Swapping side chains on a nanobody against a MORN motif protein

The target is a MORN motif-containing protein from an Acidobacteriota bacterium, and the sequence here may be only one domain of it. MORN motifs are short repeats that typically fold into β-hairpins.

Target sequence: MAVLTEEMIINNQYTGDGEYTWVTGKKYEGPWVNGLQDGEGKETEPEGHVYEGGFVEGERIGSYKKTFVNGVICEAVINEVGAAPINCVYSNIPENLQHLFNADGTLK

The binder is a nanobody, a single antibody domain that usually meets its target through three loops, CDR1, CDR2 and CDR3.

Starting binder sequence: DVQLQASGGGSVQAGGSLRLSCVASQNIDIRWQLGWYRQVPGSQRERVALIRNGNTDYAGSVEGRFTISRDNAKNSIYLQMNNLKPEDSAVYYCRALYEDSYWGQGTQVTVSS

Computed backbone of the complex, before any changes:
């Protein structure tokens, strides 16, 4: 997978697969269209949380899996640009947090 | 965080013109992708125009009629809309993207036949 530069993304509006890391440490790996994340990708947040799912024109959208740095996993859906996630189901919940969740993984 | 304030919407007859403005609360430089999107109730937001470091891209339905621009000194993004058609009626949102995406609150454009 190509390691992209700011010039490739910003100036040349890169289209293809590639990885890029912003100055905060946020990293994206996956497809790009016209310099925007677009398709099924992996985004590592600066604190270490990992999002795996769909992107459309630089926005997270569609079904996704988010793995938090503490190991908790969230599977959810974003149905439109700017919307909050829905159908949130959590798993791999540490014992000290299990009281916050129903048996099916949804938040109480 | 960047706050965006959109304005300039209104009602106009078909064939008319409007200029939308969007002011950012912080400096937005050439690295930022700036854009205008629009949304009709019941539909998803659709891309209208983008600009990043002087490179522009337009939806086919607006090419030749709309022009996106920026004024870095005023932290502002503009959309000049000419030869407006009823199908251009929508809420228009500005967007600023570098690492994270920020959206304005929207401004209504209504074009009458």
């Amino acid at each position: 997978m190509a390691v992209l530069t700011e010039e490739m993304i910003i100036n040349n509006q890169y289209t293809g697969d590639g990885e890029y890391t912003w100055v905060t440490g946020k990293k994206y790996e996956g497809p790009w269209v016209n310099g925007l994340q677009d398709g099924e990708g992996k985004e590592t947040e600066p604190e270490g949380h990992v999002y795996e799912g769909g992107f459309v024109e630089g926005e997270r959208i569609g079904s996704y899996k988010k793995t938090f740095v503490n190991g908790v996993i969230c599977e959810a859906v974003i149905n439109e640009v700017g919307a909050a996630p829905i159908n949130c189901v959590y798993s791999n919940i540490p014992e000290n947090l299990q009281h916050l969740f129903n048996a099916d993984g949804t938040l109480k | 965080d960047v706050q965006l304030q959109a304005s300039g919407g209104g009602s106009v007859q078909a064939g008319g013109s409007l200029r939308l403005s969007c002011v950012a609360s912080q400096n937005i430089d050439i690295r930022w992708q700036l854009g205008w999107y629009r949304q009709v109730p019941g539909s998803q937001r659709e891309r209208v125009a983008l600009i990043r470091n002087g490179n522009t891209d337009y939806a086919g339905s607006v090419e030749g009629r709309f022009t996106i621009s920026r004024d870095n000194a005023k932290n502002s993004i503009y959309l000049q809309m000419n030869n407006l058609k009823p199908e251009d009626s929508a809420v228009y949102y500005c967007r600023a993207l570098y690492e994270d995406s920020y959206w304005g609150q929207g401004t209504q454009v209504t074009v009458s036949s």

Residues are numbered straight along each chain, not by an antibody scheme. All structures and binding outcomes here are computed predictions; nothing was measured in the lab.

The modelled site on the target mixes acid and grease. E6, E57 and E59 carry negative charge, I10, L36 and W22 offer nonpolar surface, and K26 is a lone positive charge near W22. In the starting model, CDR1 and CDR2 lie near E6 and I10, while CDR3 runs past W22, K26 and E59. Each design below makes one swap in the incumbent, the best design so far.

1. Q: What does the swap R to H at position 95, in CDR3, do to the starting design? A: Computed binding goes up, and H95 is carried forward. The binder's R95 had a salt bridge with the target's E59, packed against it, and hydrogen-bonded to the backbone of E57. H95 keeps only a hydrogen bond to E59. Nearby contacts shift both ways, with Y37 losing its hydrogen bond to E57 and R52 gaining one to the backbone of N34. On paper the contacts look thinner, so they don't explain the gain.

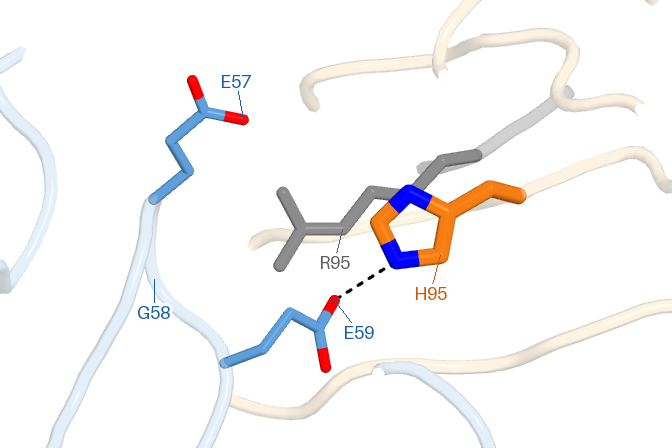
R to H at position 95, with the old side chain in gray, the new one in orange and target residues E57, G58 and E59 in blue. Dashes in these pictures mark polar contacts in a single prediction; some don't hold up in repeat predictions, and the text doesn't count them.

2. Q: Two positions along CDR3, what follows from L to Y at position 97? A: Predicted affinity falls sharply, and the incumbent stays. L97 rested on the target's G58. With Y97 the model no longer settles on a trustworthy placement, so its new contacts can't be read. One plausible reason is size, since a bulky, rigid ring may be hard to fit here.

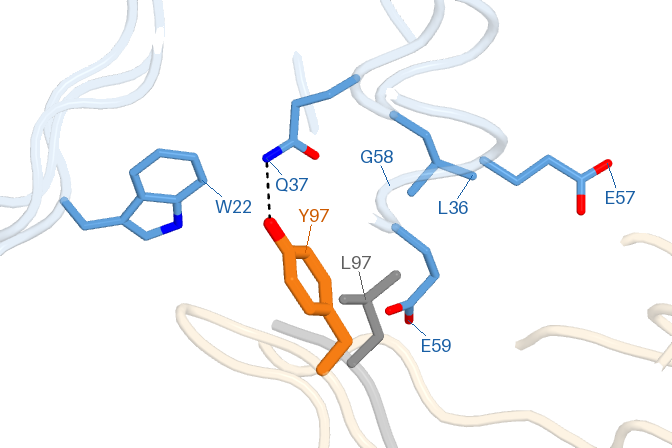
L to Y at position 97, shown near target residues W22, L36, Q37, E57, G58 and E59.

3. Q: In CDR2, how does the design respond to N to D at position 53? A: It does much worse, with a large drop in computed binding, so N53 remains. That asparagine touched the target's I10 and hydrogen-bonded to N11. D53 is nearly the same size but negatively charged, and the model gives no dependable pose for it. The cause stays open.

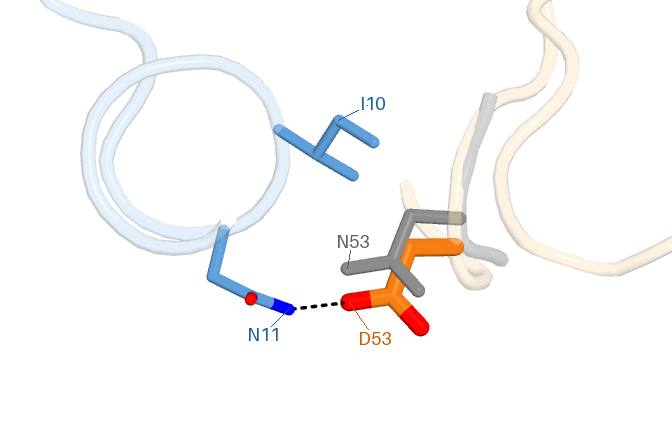
N to D at position 53, shown near target residues I10 and N11.

4. Q: What if the acid at CDR3 position 99 is shortened, E to D? A: Predicted affinity rises, and D99 joins the incumbent. E99 lay against the target's W22, T24 and K26, with a hydrogen bond to T24 and another from its own backbone to K26. D99 keeps both hydrogen bonds and the contacts with W22 and T24, though its packing on K26 is gone. The shorter acid probably suits the spot because it still places negative charge near a lysine.

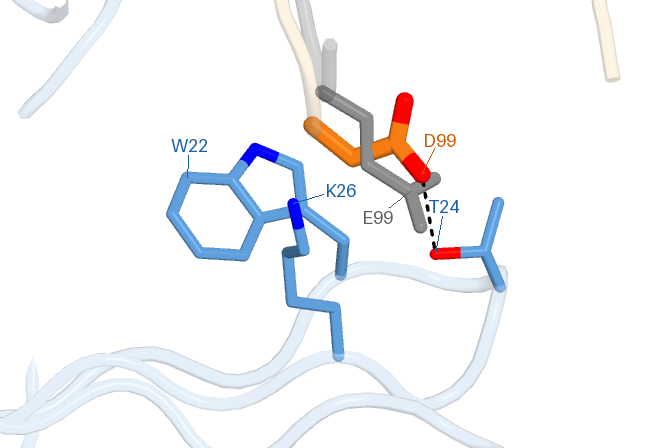
E to D at position 99, shown near target residues W22, T24 and K26.

5. Q: Near the end of CDR3, what does S to H at position 101 bring? A: A steep fall in computed binding, and the swap is dropped. S101 is small and hydrogen-bonds to the target's E59. For H101 the model offers no reliable placement, so there is no new contact to compare. The larger side chain may simply be too big for a place that serine fills.

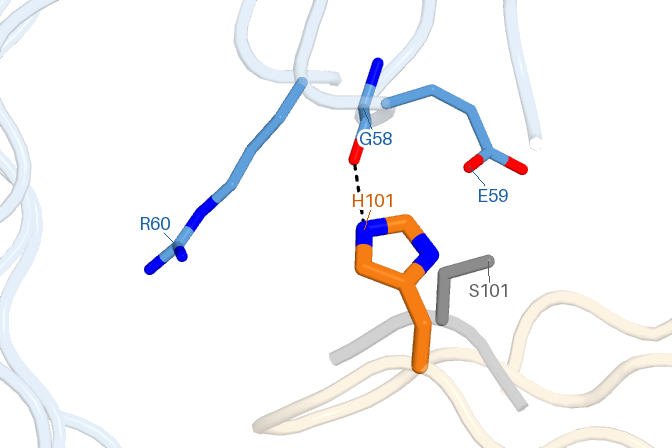
S to H at position 101, shown near target residues G58, E59 and R60.

6. Q: What becomes of the design when CDR3 position 98 goes from Y to R? A: Predicted affinity falls a long way, and Y98 stays. The tyrosine packs on the target's W22, and its backbone hydrogen-bonds to the same residue. With R98 the predicted pose is too uncertain to interpret. A likely factor is that a charged chain replaces an aromatic ring beside a tryptophan.

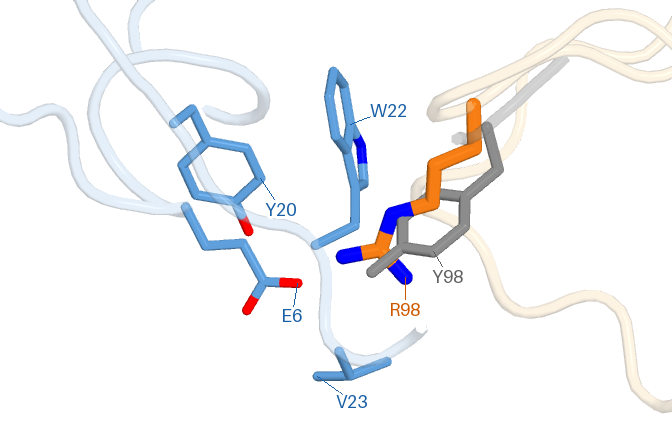
Y to R at position 98, with the variant laid onto the earlier design's pose near target residues E6, Y20, W22 and V23.

7. Q: In CDR1, what does trimming Q to A at position 33 do? A: Computed binding goes up, and A33 is carried forward. Both side chains make only slight contact with the target's L36. A small nonpolar residue may sit more easily there than a polar amide. Elsewhere the binder's Q39 gains a hydrogen bond to E80, Q44 gains one to the backbone of N79, and R47 now packs on E57, while R52 loses its hydrogen bond to the backbone of I9.

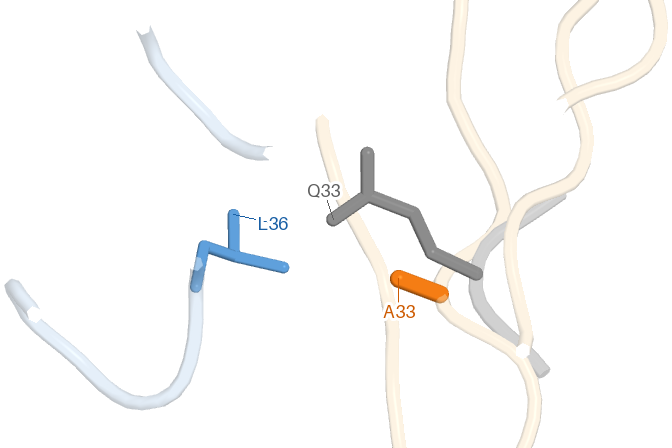
Q to A at position 33, shown near target residue L36.

8. Q: Position 97 comes up again, this time as L to K; how does it fare? A: Predicted affinity rises, and K97 enters the incumbent. Where L97 touched only the target's G58, K97 packs on both L36 and G58 and hydrogen-bonds to the backbone of G58. Its neighbor Y98 also picks up contact with V23. A long, flexible, positively charged chain plausibly suits a spot flanked by E57 and E59.

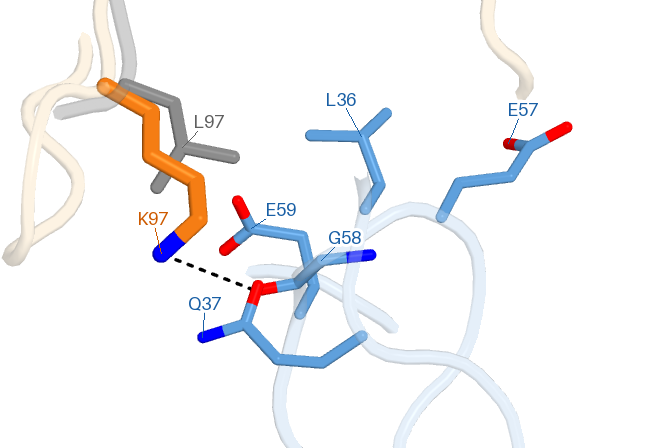
L to K at position 97, shown near target residues L36, Q37, E57, G58 and E59.

9. Q: With the other swaps in place, what happens if position 95 goes back from H to R? A: Computed binding goes down, so H95 stays. The incumbent's histidine hydrogen-bonds to the target's E59 and packs on it. R95 restores the salt bridge with E59 and the hydrogen bond to the backbone of E57, and the binder's Y37 regains its own bond to E57. The listed contacts look richer, yet the prediction is poorer, and they don't say why.

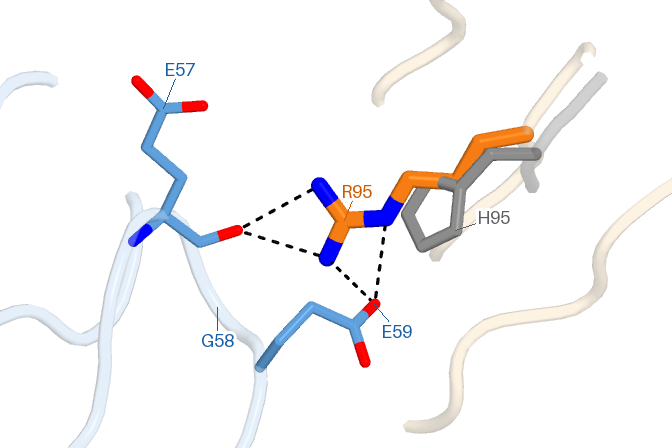
H to R at position 95, shown near target residues E57, G58 and E59.

10. Q: And if position 95 goes from H to N? A: The design loses ground in predicted affinity, and the incumbent holds. N95 hardly reaches the target's E59, which H95 both packed on and hydrogen-bonded. The binder's K97 swings into the gap, packing on E59 and forming a salt bridge with it, but this doesn't make up the difference. Asparagine is smaller and has no ring, which may be why the contact fades.

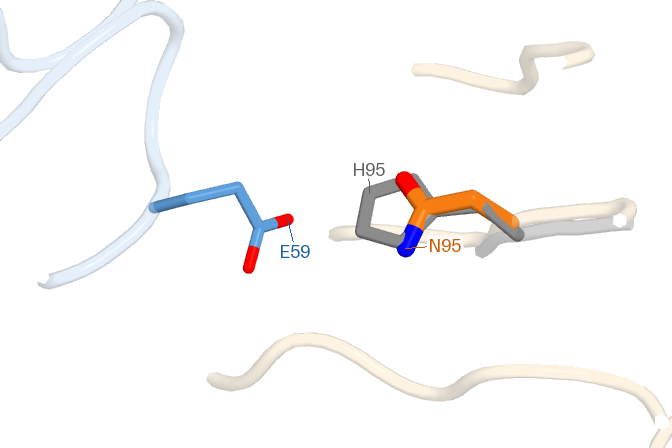
H to N at position 95, shown near target residue E59.

11. Q: Over in CDR1, how does R to N at position 31 turn out? A: Computed binding drops heavily, and R31 is kept. The arginine packs on the target's E6 and I10 and holds a salt bridge with E6. N31 touches only I10, and the binder's H95 also loses its packing on E59. Giving up a positive charge opposite a glutamate is the likely cost.

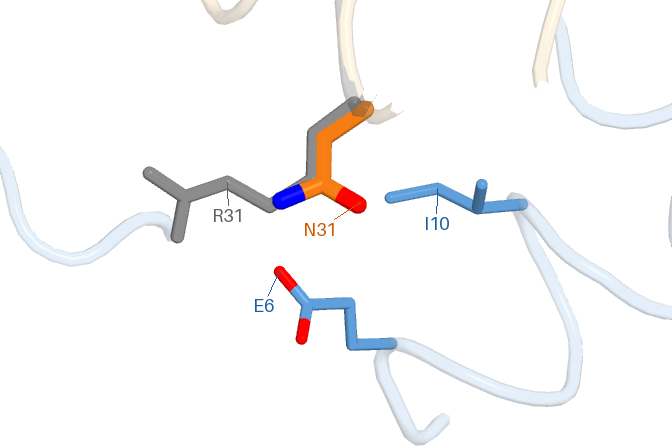
R to N at position 31, shown near target residues E6 and I10.

12. Q: Can another ring serve at position 95, with H to Y? A: Predicted affinity barely moves, and with no gain the incumbent keeps H95. Y95 makes the same listed contacts as the histidine, a hydrogen bond to the target's E59 and packing against it. Both are aromatic side chains that can hydrogen-bond, which may be why the two look interchangeable.

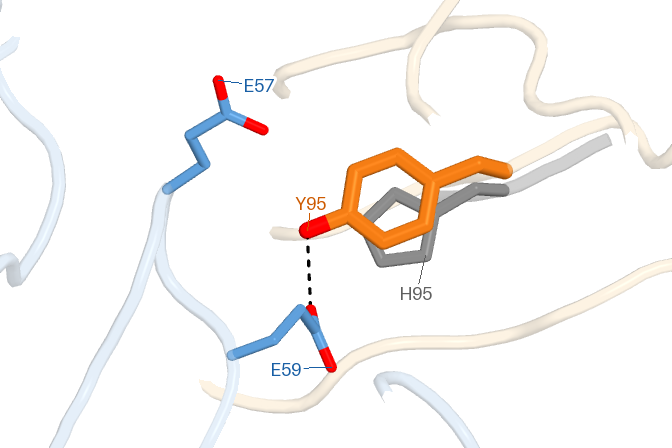
H to Y at position 95, shown near target residues E57 and E59.

13. Q: What does Y to V at position 98 do in CDR3? A: Computed binding goes down, and the tyrosine stays. V98 keeps the backbone hydrogen bond to the target's W22, which doesn't depend on the side chain. What disappears is the packing on W22 and V23. The smaller side chain, lacking a ring, probably covers too little of that nonpolar surface.

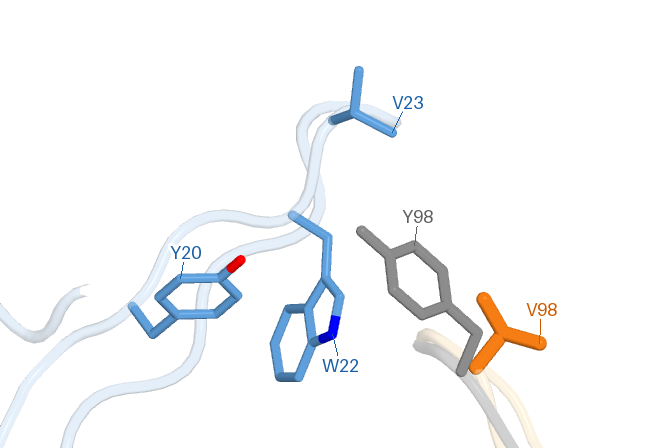
Y to V at position 98, shown near target residues Y20, W22 and V23.

14. Q: How does the design take D to L at position 99? A: Badly, with a large fall in predicted affinity, so D99 remains. The aspartate contacts the target's W22, T24 and K26, with hydrogen bonds to the last two. L99 settles instead among E6, I9, I10, Y20 and W22, and the binder's R31 loses its salt bridge with E6. Leucine finds greasy neighbors, but it can't offer K26 a negative charge, which is a likely part of the loss.

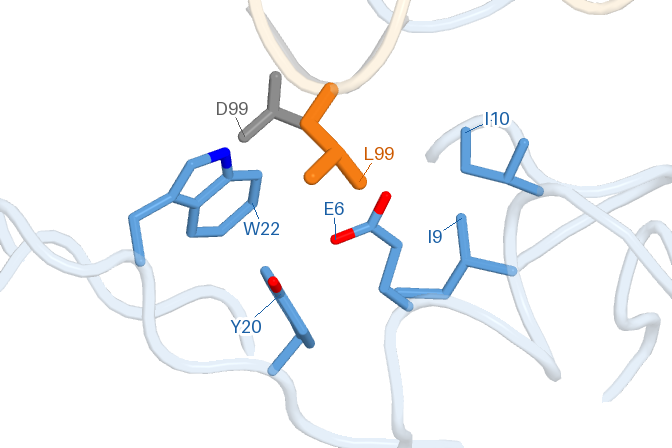
D to L at position 99, with the old binder laid onto the new pose near target residues E6, I9, I10, Y20 and W22.

15. Q: What about a long, charged chain at position 101, S to R? A: Computed binding falls steeply, and S101 is retained. R101 gains a salt bridge with the target's E43, a hydrogen bond to the backbone of G58 and packing on E59. It also lies close to K26 and R60, which share its positive charge, and serine's hydrogen bond to E59 is lost. Size and that repulsion are the probable problems.

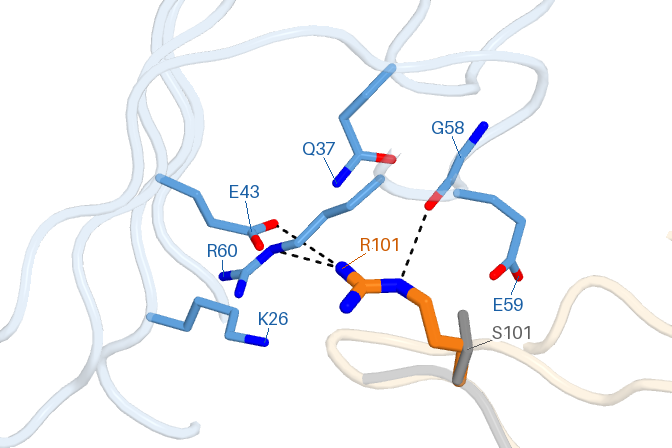
S to R at position 101, shown near target residues K26, Q37, E43, G58, E59 and R60.

16. Q: Does N to E at CDR2 position 53 change the picture? A: Hardly; predicted affinity is about level, and the incumbent stays. E53 still packs on the target's I10 but gives up the hydrogen bond to N11. That bond therefore seems to matter little in this model. Since a glutamate is tolerated, negative charge alone doesn't account for the poor result with D53, which was tried in an earlier incumbent.

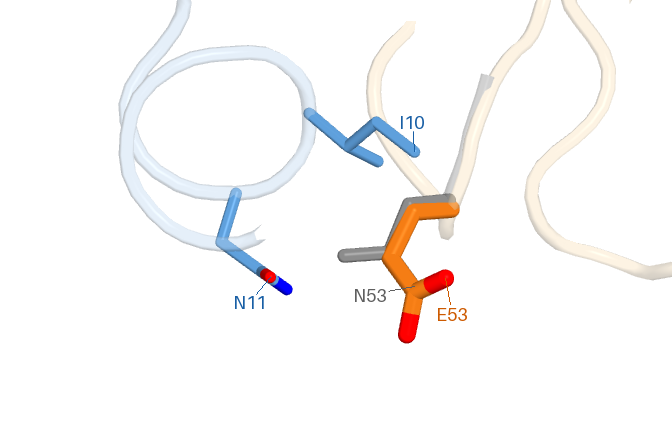
N to E at position 53, shown near target residues I10 and N11.

17. Q: What if the charge at position 99 is reversed, D to K? A: Predicted affinity plunges, and the aspartate is kept. D99's contacts with the target's W22, T24 and K26 have no readable replacement, because the model reaches no firm pose with K99. Putting a lysine where the target already presents K26 would set like charges against each other, a probable reason for the loss.

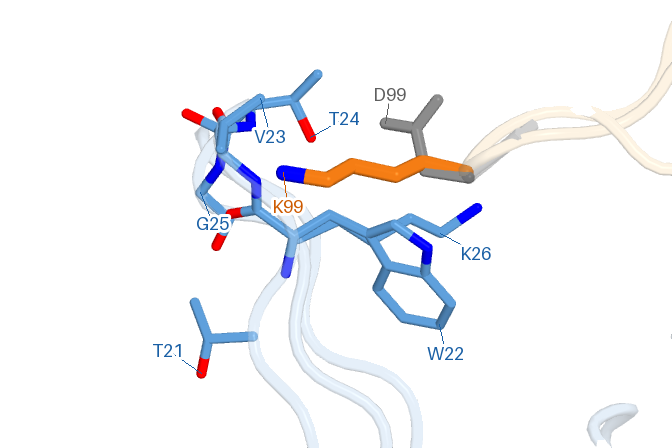
D to K at position 99, with the variant laid onto the earlier design's pose near target residues T21, W22, V23, T24, G25 and K26.

18. Q: In CDR1, what does R to I at position 31 do? A: Computed binding goes down by a wide margin, and R31 stays. I31 has no lasting contact with the target. The binder's neighboring W32 moves in, packing on E6 and I9 and hydrogen-bonding to E6, but R52 loses its hold on I10 and Q39 its hydrogen bond to E80. As with N31, the missing positive charge near E6 is the likely weakness.

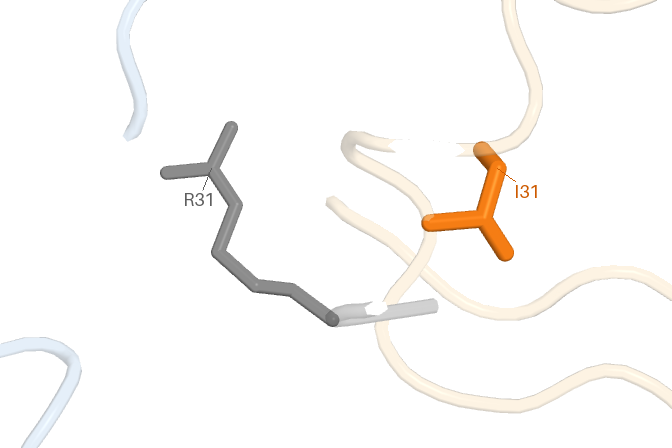
R to I at position 31, with the old binder laid onto the new pose and no target residue close enough to be drawn.

19. Q: Finally for CDR2, what does N to F at position 55 offer? A: No real change in predicted affinity, so N55 is kept. The asparagine packs on the target's Q13, and F55 does the same while adding N34. The binder's R52 gains a hydrogen bond to the backbone of I9, but R31 loses its salt bridge with E6. These gains and losses may roughly cancel.

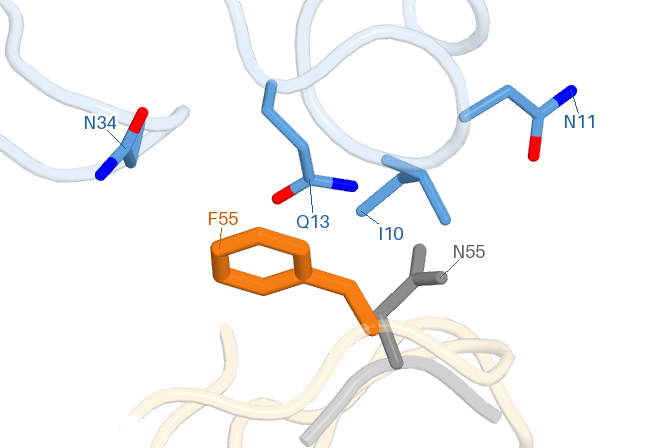
N to F at position 55, shown near target residues I10, N11, Q13 and N34.

The best design overall is therefore the incumbent that emerged from the eighth design, carrying H95, D99, A33 and K97. Its computed binding is far above the starting point.

Final binder sequence: DVQLQASGGGSVQAGGSLRLSCVASQNIDIRWALGWYRQVPGSQRERVALIRNGNTDYAGSVEGRFTISRDNAKNSIYLQMNNLKPEDSAVYYCHAKYDDSYWGQGTQVTVSS

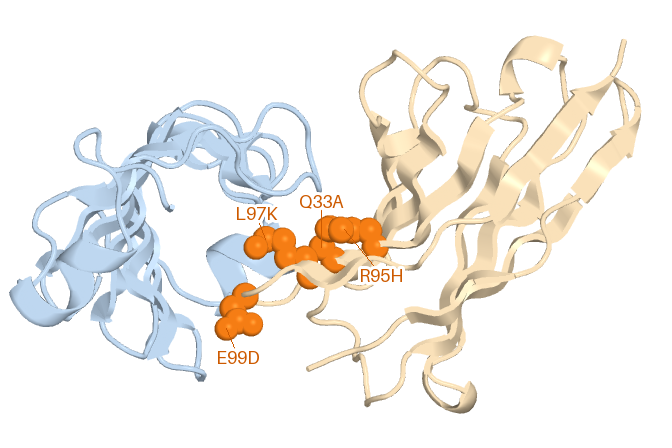
The whole final complex, with the target in pale blue, the binder in pale orange and the side chains that differ from the start as orange spheres.

What this target wants from a binder, as far as the predictions go, is charge matched to its acids and its lone lysine, with an aromatic ring between them. At position 31 they favor arginine, facing E6 and I10; both uncharged replacements fare far worse. At position 99 they favor a short acid near K26 and T24, with aspartate ahead of glutamate, and leucine or lysine best avoided. At position 98 tyrosine is preferred for its packing on W22 and V23, over both valine and arginine.

Around E59, the predictions favor a ring that can hydrogen-bond at position 95, where histidine and tyrosine score alike and arginine and asparagine trail. The arginine result is a caution, because a salt bridge on the model doesn't guarantee a better prediction. Position 97 favors a flexible lysine over leucine, and tyrosine is one to avoid. Position 101 favors a small serine, since both larger, basic replacements lose heavily.

Other positions are more forgiving or less clear. Alanine is preferred to glutamine at position 33, beside L36. Position 55 accepts asparagine or phenylalanine. Position 53 accepts asparagine or glutamate, while aspartate did badly there in an earlier incumbent, for reasons the contacts leave unexplained. The framework residues Q39, Q44, R47 and W103 also touch the target in the final model, but none was swapped, so their importance remains untested.